Substitutions in a minibinder against a Loigolactobacillus LXG protein

The target, an LXG domain-containing protein from Loigolactobacillus, or possibly one domain of it: MVKAQRILVHYAQVIDDMVTTTQKLTSTLNGDYQLLKEAINTKTVAEISQDQWTSIKAHFDQGVADYQKNLASVQAVQPPAKAVGMHHLLLSAYTDYVAGCAQMAASVDAQAHQVDVAAFNAAEKQQDDSSLQMNKQINRIMTLLV

The 90-residue starting binder: SSRRRRRRRREEEEEEEEEERFSRRSRRRRRLRRQALRQLIEQFEEEAKDGGESGWERRQRRIANLSKLLKMLLLALLYEEEEEEEEEEE

Predicted complex (target, then binder):
Amino acid sequence: MVKAQRILVHYAQVIDDMVTTTQKLTSTLNGDYQLLKEAINTKTVAEISQDQWTSIKAHFDQGVADYQKNLASVQAVQPPAKAVGMHHLLLSAYTDYVAGCAQMAASVDAQAHQVDVAAFNAAEKQQDDSSLQMNKQINRIMTLLV
Amino acid sequence: SSRRRRRRRREEEEEEEEEERFSRRSRRRRRLRRQALRQLIEQFEEEAKDGGESGWERRQRRIANLSKLLKMLLLALLYEEEEEEEEEEE
């Protein structure tokens, strides 16, 4: 029925917007992440310039704010009845993903030119674990909607 | 007249047959799009398991693949919406 199909289209559009925004943010932050990760791995964080610290922190903080807006948009959508359970698991996974992003940003002390490496690594693991769960739930939702 | 009634009935049967053929083609197109999308979902799910990348590269690939699949899903759903509207108008 046309009205039922429009509900599916709207829901799929919201999920697509969430994924597209996440993809854009991940791509935007990649250079900053790689620079910081390399410095951590080679124990050269002290060689990162003041301008780089300022830029990395600003980008991470803006990224977290953008992730949080994205999460709110997904929280606000009414899923199709048949997808409610999968939607809640996706929300839980994306919440964990955004929390991981926020924790990674919080591990960076740009004023002190320092990173809490244990917190950075824990945040990265949280992002990886939740990303896999997001992938699983979105695949389930797509299979249901197709 | 008896001839006029028979001619009108035959025209109605021809219209019903054409709507049936249209509906069968619509269902076949829907099925083919769904099959193609399911195959890509399976392919990318296997790629998501690849452990030969860093965590960041793996996360980037997962999200990029999901983005592609969701756009394909949206197009399929929009085509099906248009097809349903055409069927209801007929």

The site is a long, mostly helical surface. The binder's second helix runs along it from target Asn30 and Asp128, past Val19 and Met142, to Gln5 and Arg6. Its first helix sits by the target's last residue, Val146. All structures and effects on binding here are a prediction model's calls, not measurements. Each round makes one substitution in the incumbent, the best design so far, and is judged against it.

Q: What does L77F do in the binder's second helix?

A: It is predicted to be harmful. Binder Leu77 rests on target Leu8 and Val9, with a backbone hydrogen bond to Gln5. Phe77 keeps all this and also reaches target Ala12 and Leu145. Among the shifts elsewhere, binder Ile41 loses target Met142 and binder Ile63 loses target Val19. The bulky ring may disturb how the helices sit, so a wider reach need not mean a better fit. Leu77 stays.

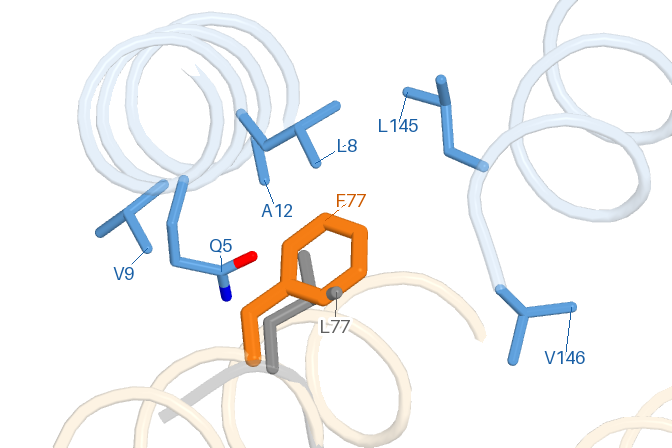
L77F with target Gln5, Leu8, Val9, Ala12, Leu145 and Val146, showing the old side chain in gray, the new one in orange and target residues in blue. In every panel, a dashed line is a polar contact in that particular model; some don't hold up in repeat predictions, and the text doesn't count them.

Q: How does E81I, a turn further along, fare?

A: The model finds it harmless, though no improvement. Binder Glu81 lies against target Gln5 and forms a salt bridge with Arg6. Ile81 gives up the charge pair but touches both residues, and that nonpolar contact may roughly repay the loss. The incumbent keeps Glu81.

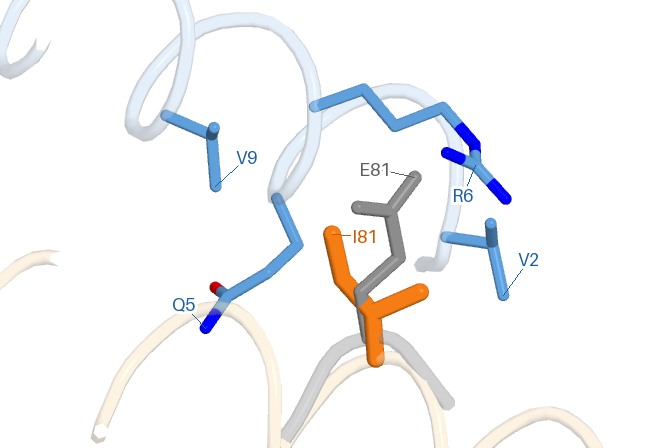
E81I with target Val2, Gln5, Arg6 and Val9.

Q: What follows from W56L, near the start of the second helix?

A: The design is less likely to bind, by the model. Binder Trp56 covers target Thr26, Leu29, Asn30 and Tyr33 and hydrogen-bonds to Asn30. Leu56 meets only target Tyr33 and Gln34, and binder Arg59 loses its salt bridge to target Glu124. Leucine has neither the broad face nor the hydrogen-bond donor of tryptophan, which probably explains the setback. Trp56 is retained.

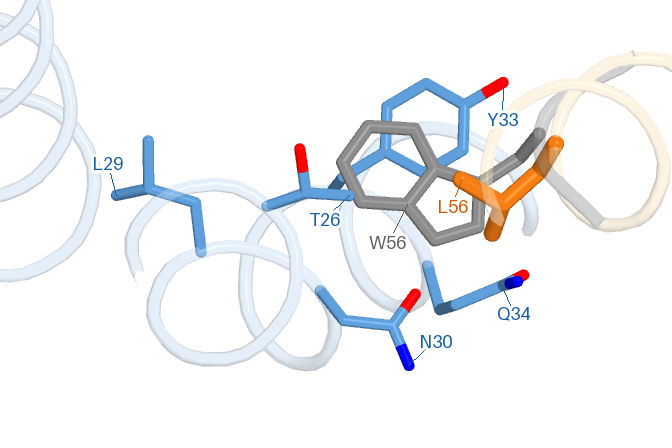
W56L with target Thr26, Leu29, Asn30, Tyr33 and Gln34.

Q: What is the effect of L78S in the second helix?

A: It is predicted to be harmless. Binder Leu78 leans on target Val9, which the small, polar Ser78 hardly reaches. Neighboring Leu77 also slips off target Leu8. Since the prediction holds, Leu78 appears to be a peripheral contact, but with nothing gained it remains.

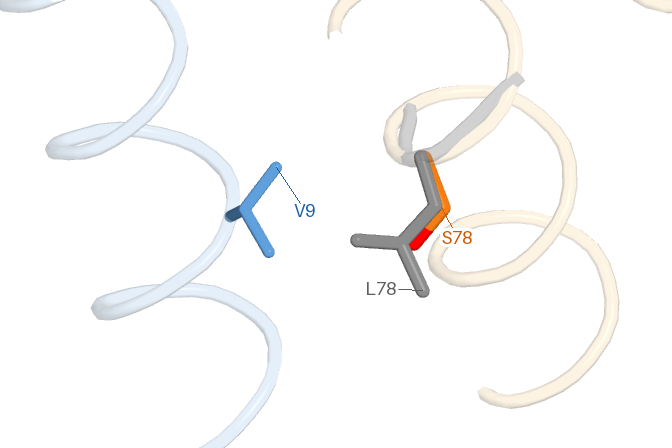
L78S with target Val9.

Q: What about S67R, midway along the second helix?

A: This substitution is predicted to be helpful. Binder Ser67 offers a hydrogen bond to target Gln23. Arg67 forms a salt bridge with target Asp16, hydrogen-bonds to Thr20 and lays its long side chain over Val19 and Thr20. Length and positive charge seem to suit this spot, where an acid adjoins a nonpolar patch. The first helix also adjusts, with binder Arg33 reaching target Val146 and binder Arg34 bonding to the backbone of target Thr143. The Arg67 design becomes the incumbent.

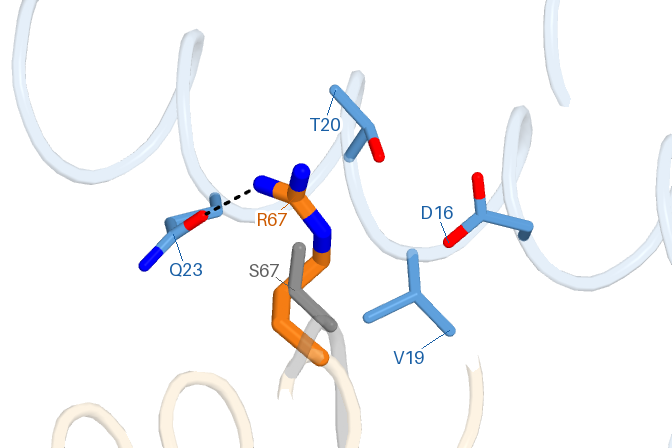
S67R with target Asp16, Val19, Thr20 and Gln23.

Q: What does R30H do in the first helix?

A: By the model, binding is about as likely as before. Binder Arg30 touches target Val146 in the incumbent, while the shorter His30 only grazes it. That contact at the edge of the site seems to contribute little. Arg30 stays.

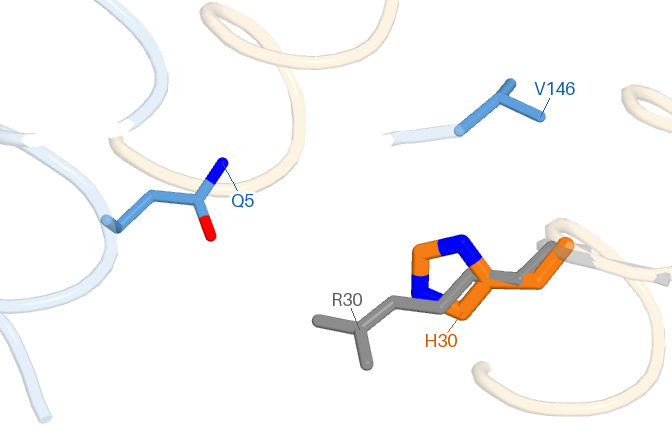
R30H with target Gln5 and Val146.

Q: How does Q60S, in the second helix, compare?

A: It is predicted to be harmless. Binder Gln60 only brushes target Thr26 in this incumbent, and Ser60 does the same, so shortening the side chain seems to give up little. Binder Trp56 regains target Leu29 and binder Leu37 regains target Val146, with no overall benefit. The substitution is not kept.

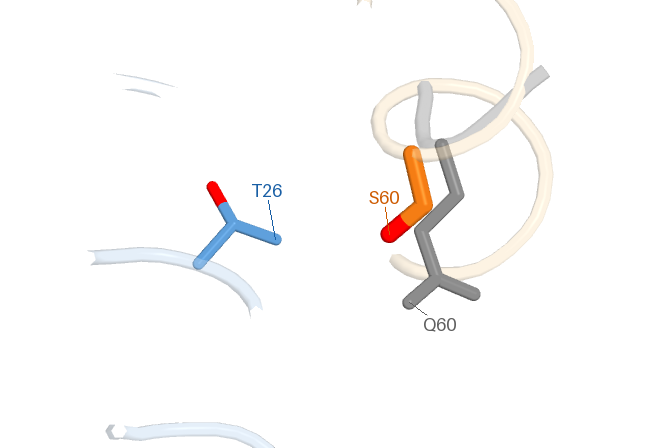
Q60S with target Thr26.

Q: What comes of L37M in the first helix?

A: The predicted chance of binding hardly moves. Binder Leu37 sits on target Met142 and Thr143, whereas Met37 sits on Met142 and Val146. Binder Arg59 and Arg62 also exchange some polar partners. One flexible hydrophobic side chain apparently serves about as well as the other here, and Leu37 remains.

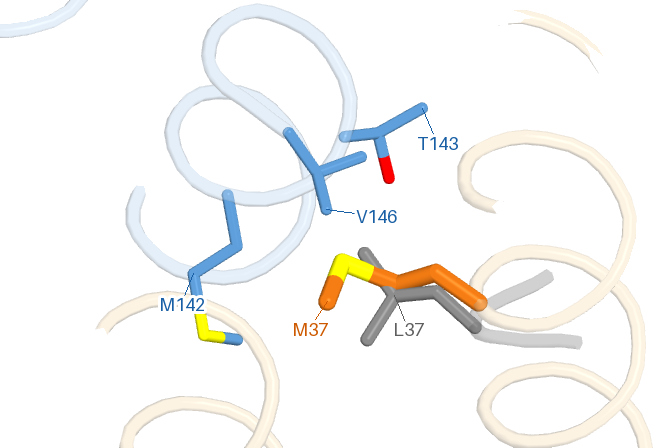
L37M with target Met142, Thr143 and Val146.

Q: Returning to position 81, how does E81L fare?

A: The design is more likely to bind, by the model. Binder Glu81's salt bridge with target Arg6 goes, and Leu81 nestles against Gln5 and Arg6, whose side chains both have nonpolar stretches. Yet Ile81 touched the same pair without benefit, so the contacts alone do not explain the gain. Leucine's shape or greater preference for helices may matter, though isoleucine was tried before Arg67 was present. Leu81 joins Arg67 in the new incumbent.

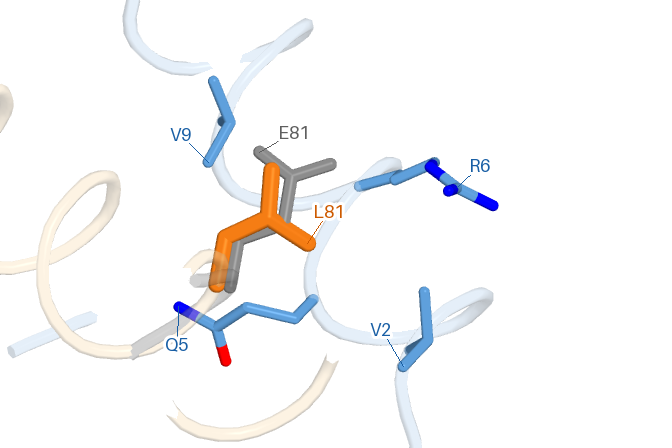
E81L with target Val2, Gln5, Arg6 and Val9.

Q: What does E45D do in the first helix?

A: The model rates it harmless. Binder Glu45 skims target Asn139, and Asp45, one carbon shorter with the same charge, skims target Asn135 instead. Neither makes a substantial contact, which fits the unchanged prediction. Glu45 is left in place.

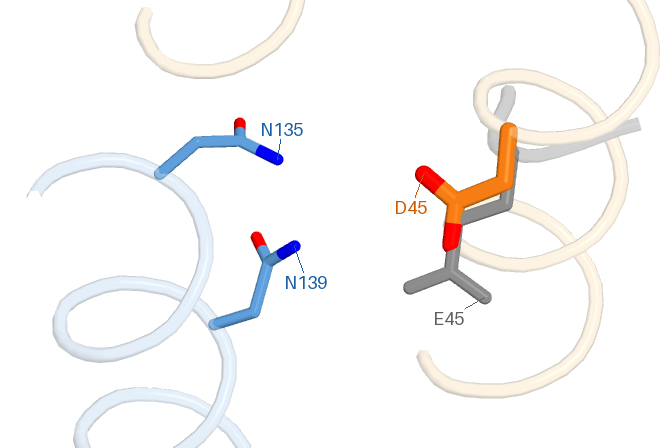
E45D with target Asn135 and Asn139.

Q: What follows from the charge reversal E80K in the second helix?

A: Binding is predicted to be no more or less likely. Binder Glu80 scarcely meets target Gln5, while Lys80 settles against it. In the first helix, binder Arg38 replaces Arg34 in bonding to the backbone of target Thr143. Gln5 is uncharged, which may be why either charge is tolerated beside it. The incumbent stands.

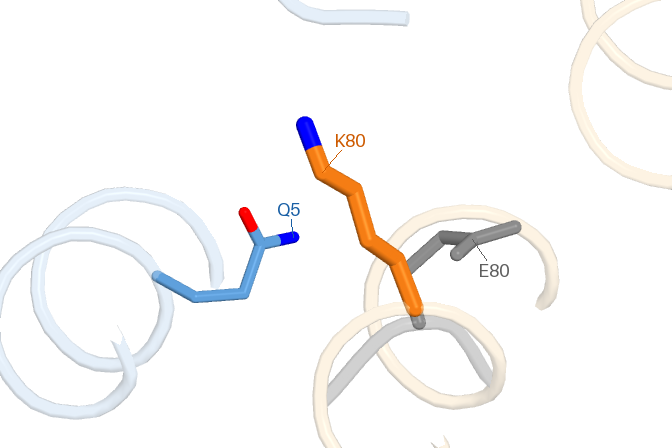
E80K with target Gln5.

Q: How does R33F, in the first helix, turn out?

A: It is predicted to be harmless. Binder Arg33 and Phe33 both lie against target Val146, suggesting that an arginine's carbon chain and an aromatic ring cover it comparably. Binder Arg34 loses its hydrogen bond to target Thr143 and binder Leu73 loses target Val146, without evident cost. Arg33 stays.

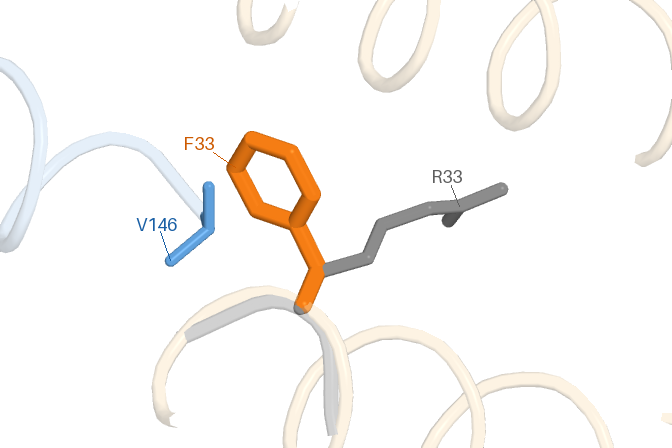
R33F with target Val146.

Q: Back at position 60, what does Q60I do?

A: The model sees no real difference in the likelihood of binding. Binder Gln60 contacts target Thr26 in the current incumbent, and Ile60 contacts Asn30 instead. Binder Arg58 and Arg59 lose their salt bridges to target Asp128 and Glu124, while Arg59 finds target Tyr97 and bonds to Gln127. With glutamine, serine and isoleucine all tolerated, position 60 looks permissive. Gln60 remains.

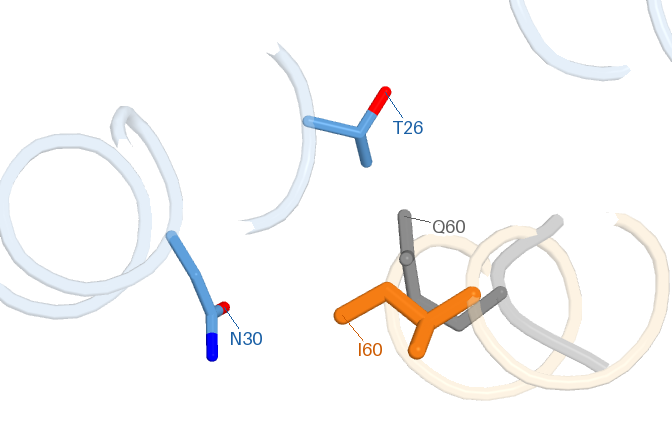
Q60I with target Thr26 and Asn30.

Q: What about E84L, toward the end of the second helix?

A: This substitution is predicted to be harmless. Binder Glu84 touches target Met1, and Leu84 touches both Met1 and Gln5. The same exchange was favored at position 81, but here it brings no advantage, perhaps because the target's exposed chain end offers little shelter to a leucine. It is not carried forward.

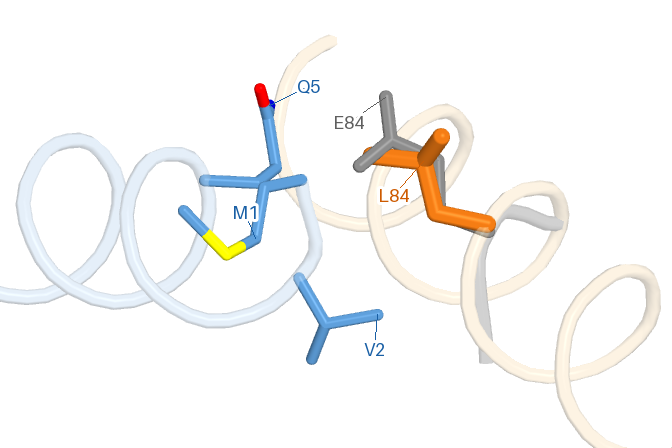
E84L with target Met1, Val2 and Gln5.

Q: What is the effect of R34N in the first helix?

A: The model predicts it to be harmful. Binder Arg34 lies against target Thr143 and Val146 and hydrogen-bonds to the backbone of both. Asn34 keeps only a contact with Val146, and binder Arg33 and Leu37 lose target Val146 and Met142, respectively. Asparagine is probably too short and lacks the positive charge that suits the target's C-terminal end. The Thr143 bond alone is an unlikely explanation, since R33F lost it harmlessly. Arg34 is retained.

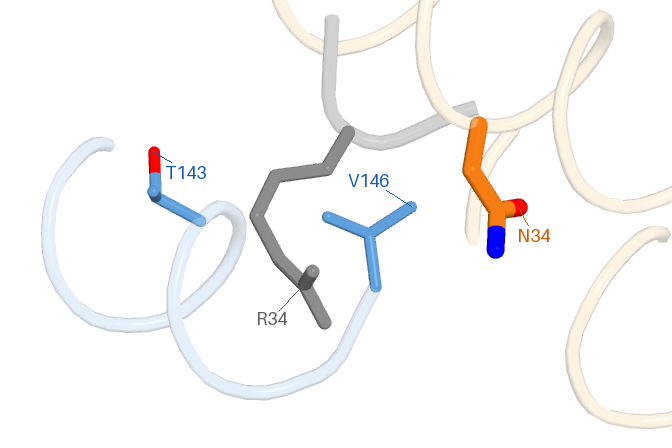
R34N with target Thr143 and Val146.

Q: How does E88R, near the binder's C-terminus, fare?

A: It leaves predicted binding about level. Binder Glu88 and Arg88 each touch target Val2, a nonpolar side chain with no charge to pair with either. Far away, binder Arg59 gains a salt bridge to target Asp128, to no net effect. Glu88 stays.

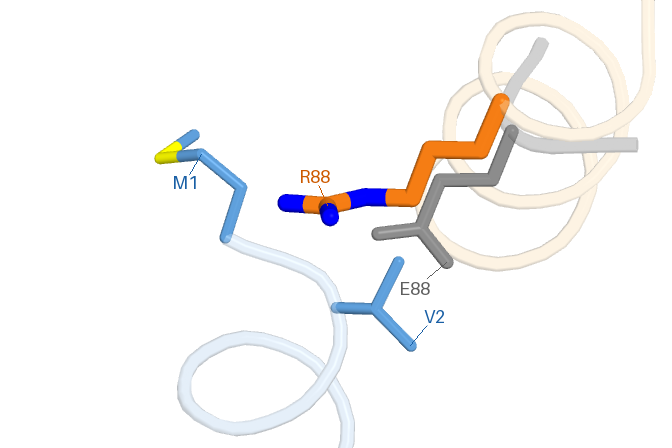
E88R with target Met1 and Val2.

The best design overall carries S67R+E81L. Its interface is modelled with confidence, and it is predicted to be more likely to bind than the starting binder.

Its sequence: SSRRRRRRRREEEEEEEEEERFSRRSRRRRRLRRQALRQLIEQFEEEAKDGGESGWERRQRRIANLRKLLKMLLLALLYELEEEEEEEEE

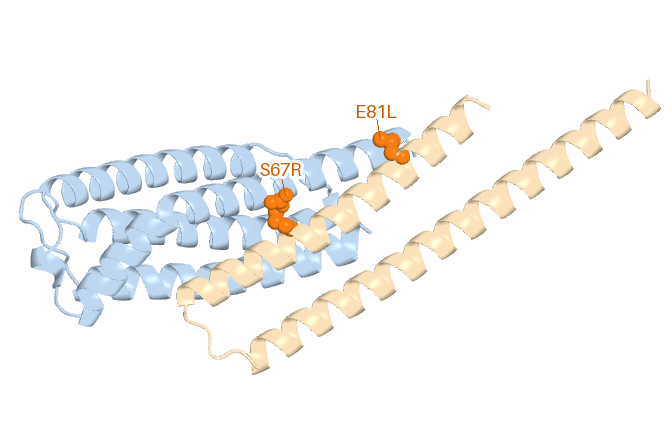
The whole final complex, with the target in pale blue, the binder in pale orange and the side chains that differ from the start as orange spheres.

For this target, the predictions favor a long helix with a hydrophobic stripe. Binder Ile63, Leu66, Leu69, Leu70, Leu73, Leu74 and Leu77 cover a surface that includes target Val9, Ala12, Val19, Ile138 and Met142, although of these binder positions only 77 was varied. Binder Arg58, Arg59 and Arg62, also untested, face target Glu124 and Asp128.

Around that stripe, the model prefers a broad, hydrogen-bonding aromatic at 56, against target Thr26, Asn30 and Tyr33. It favors a long, positive side chain at 67, reaching target Asp16 and Thr20, and another at 34, meeting the backbone at target Thr143 and Val146. At 81, beside target Gln5 and Arg6, it favors leucine over glutamate, while isoleucine shows no such edge.

Positions 30, 33, 37, 45, 60, 78, 80, 84 and 88 accept the substitutions tried with no predicted gain. The changes to avoid, by these predictions, are shrinking Trp56 to leucine, shortening Arg34 to asparagine and enlarging Leu77 to phenylalanine.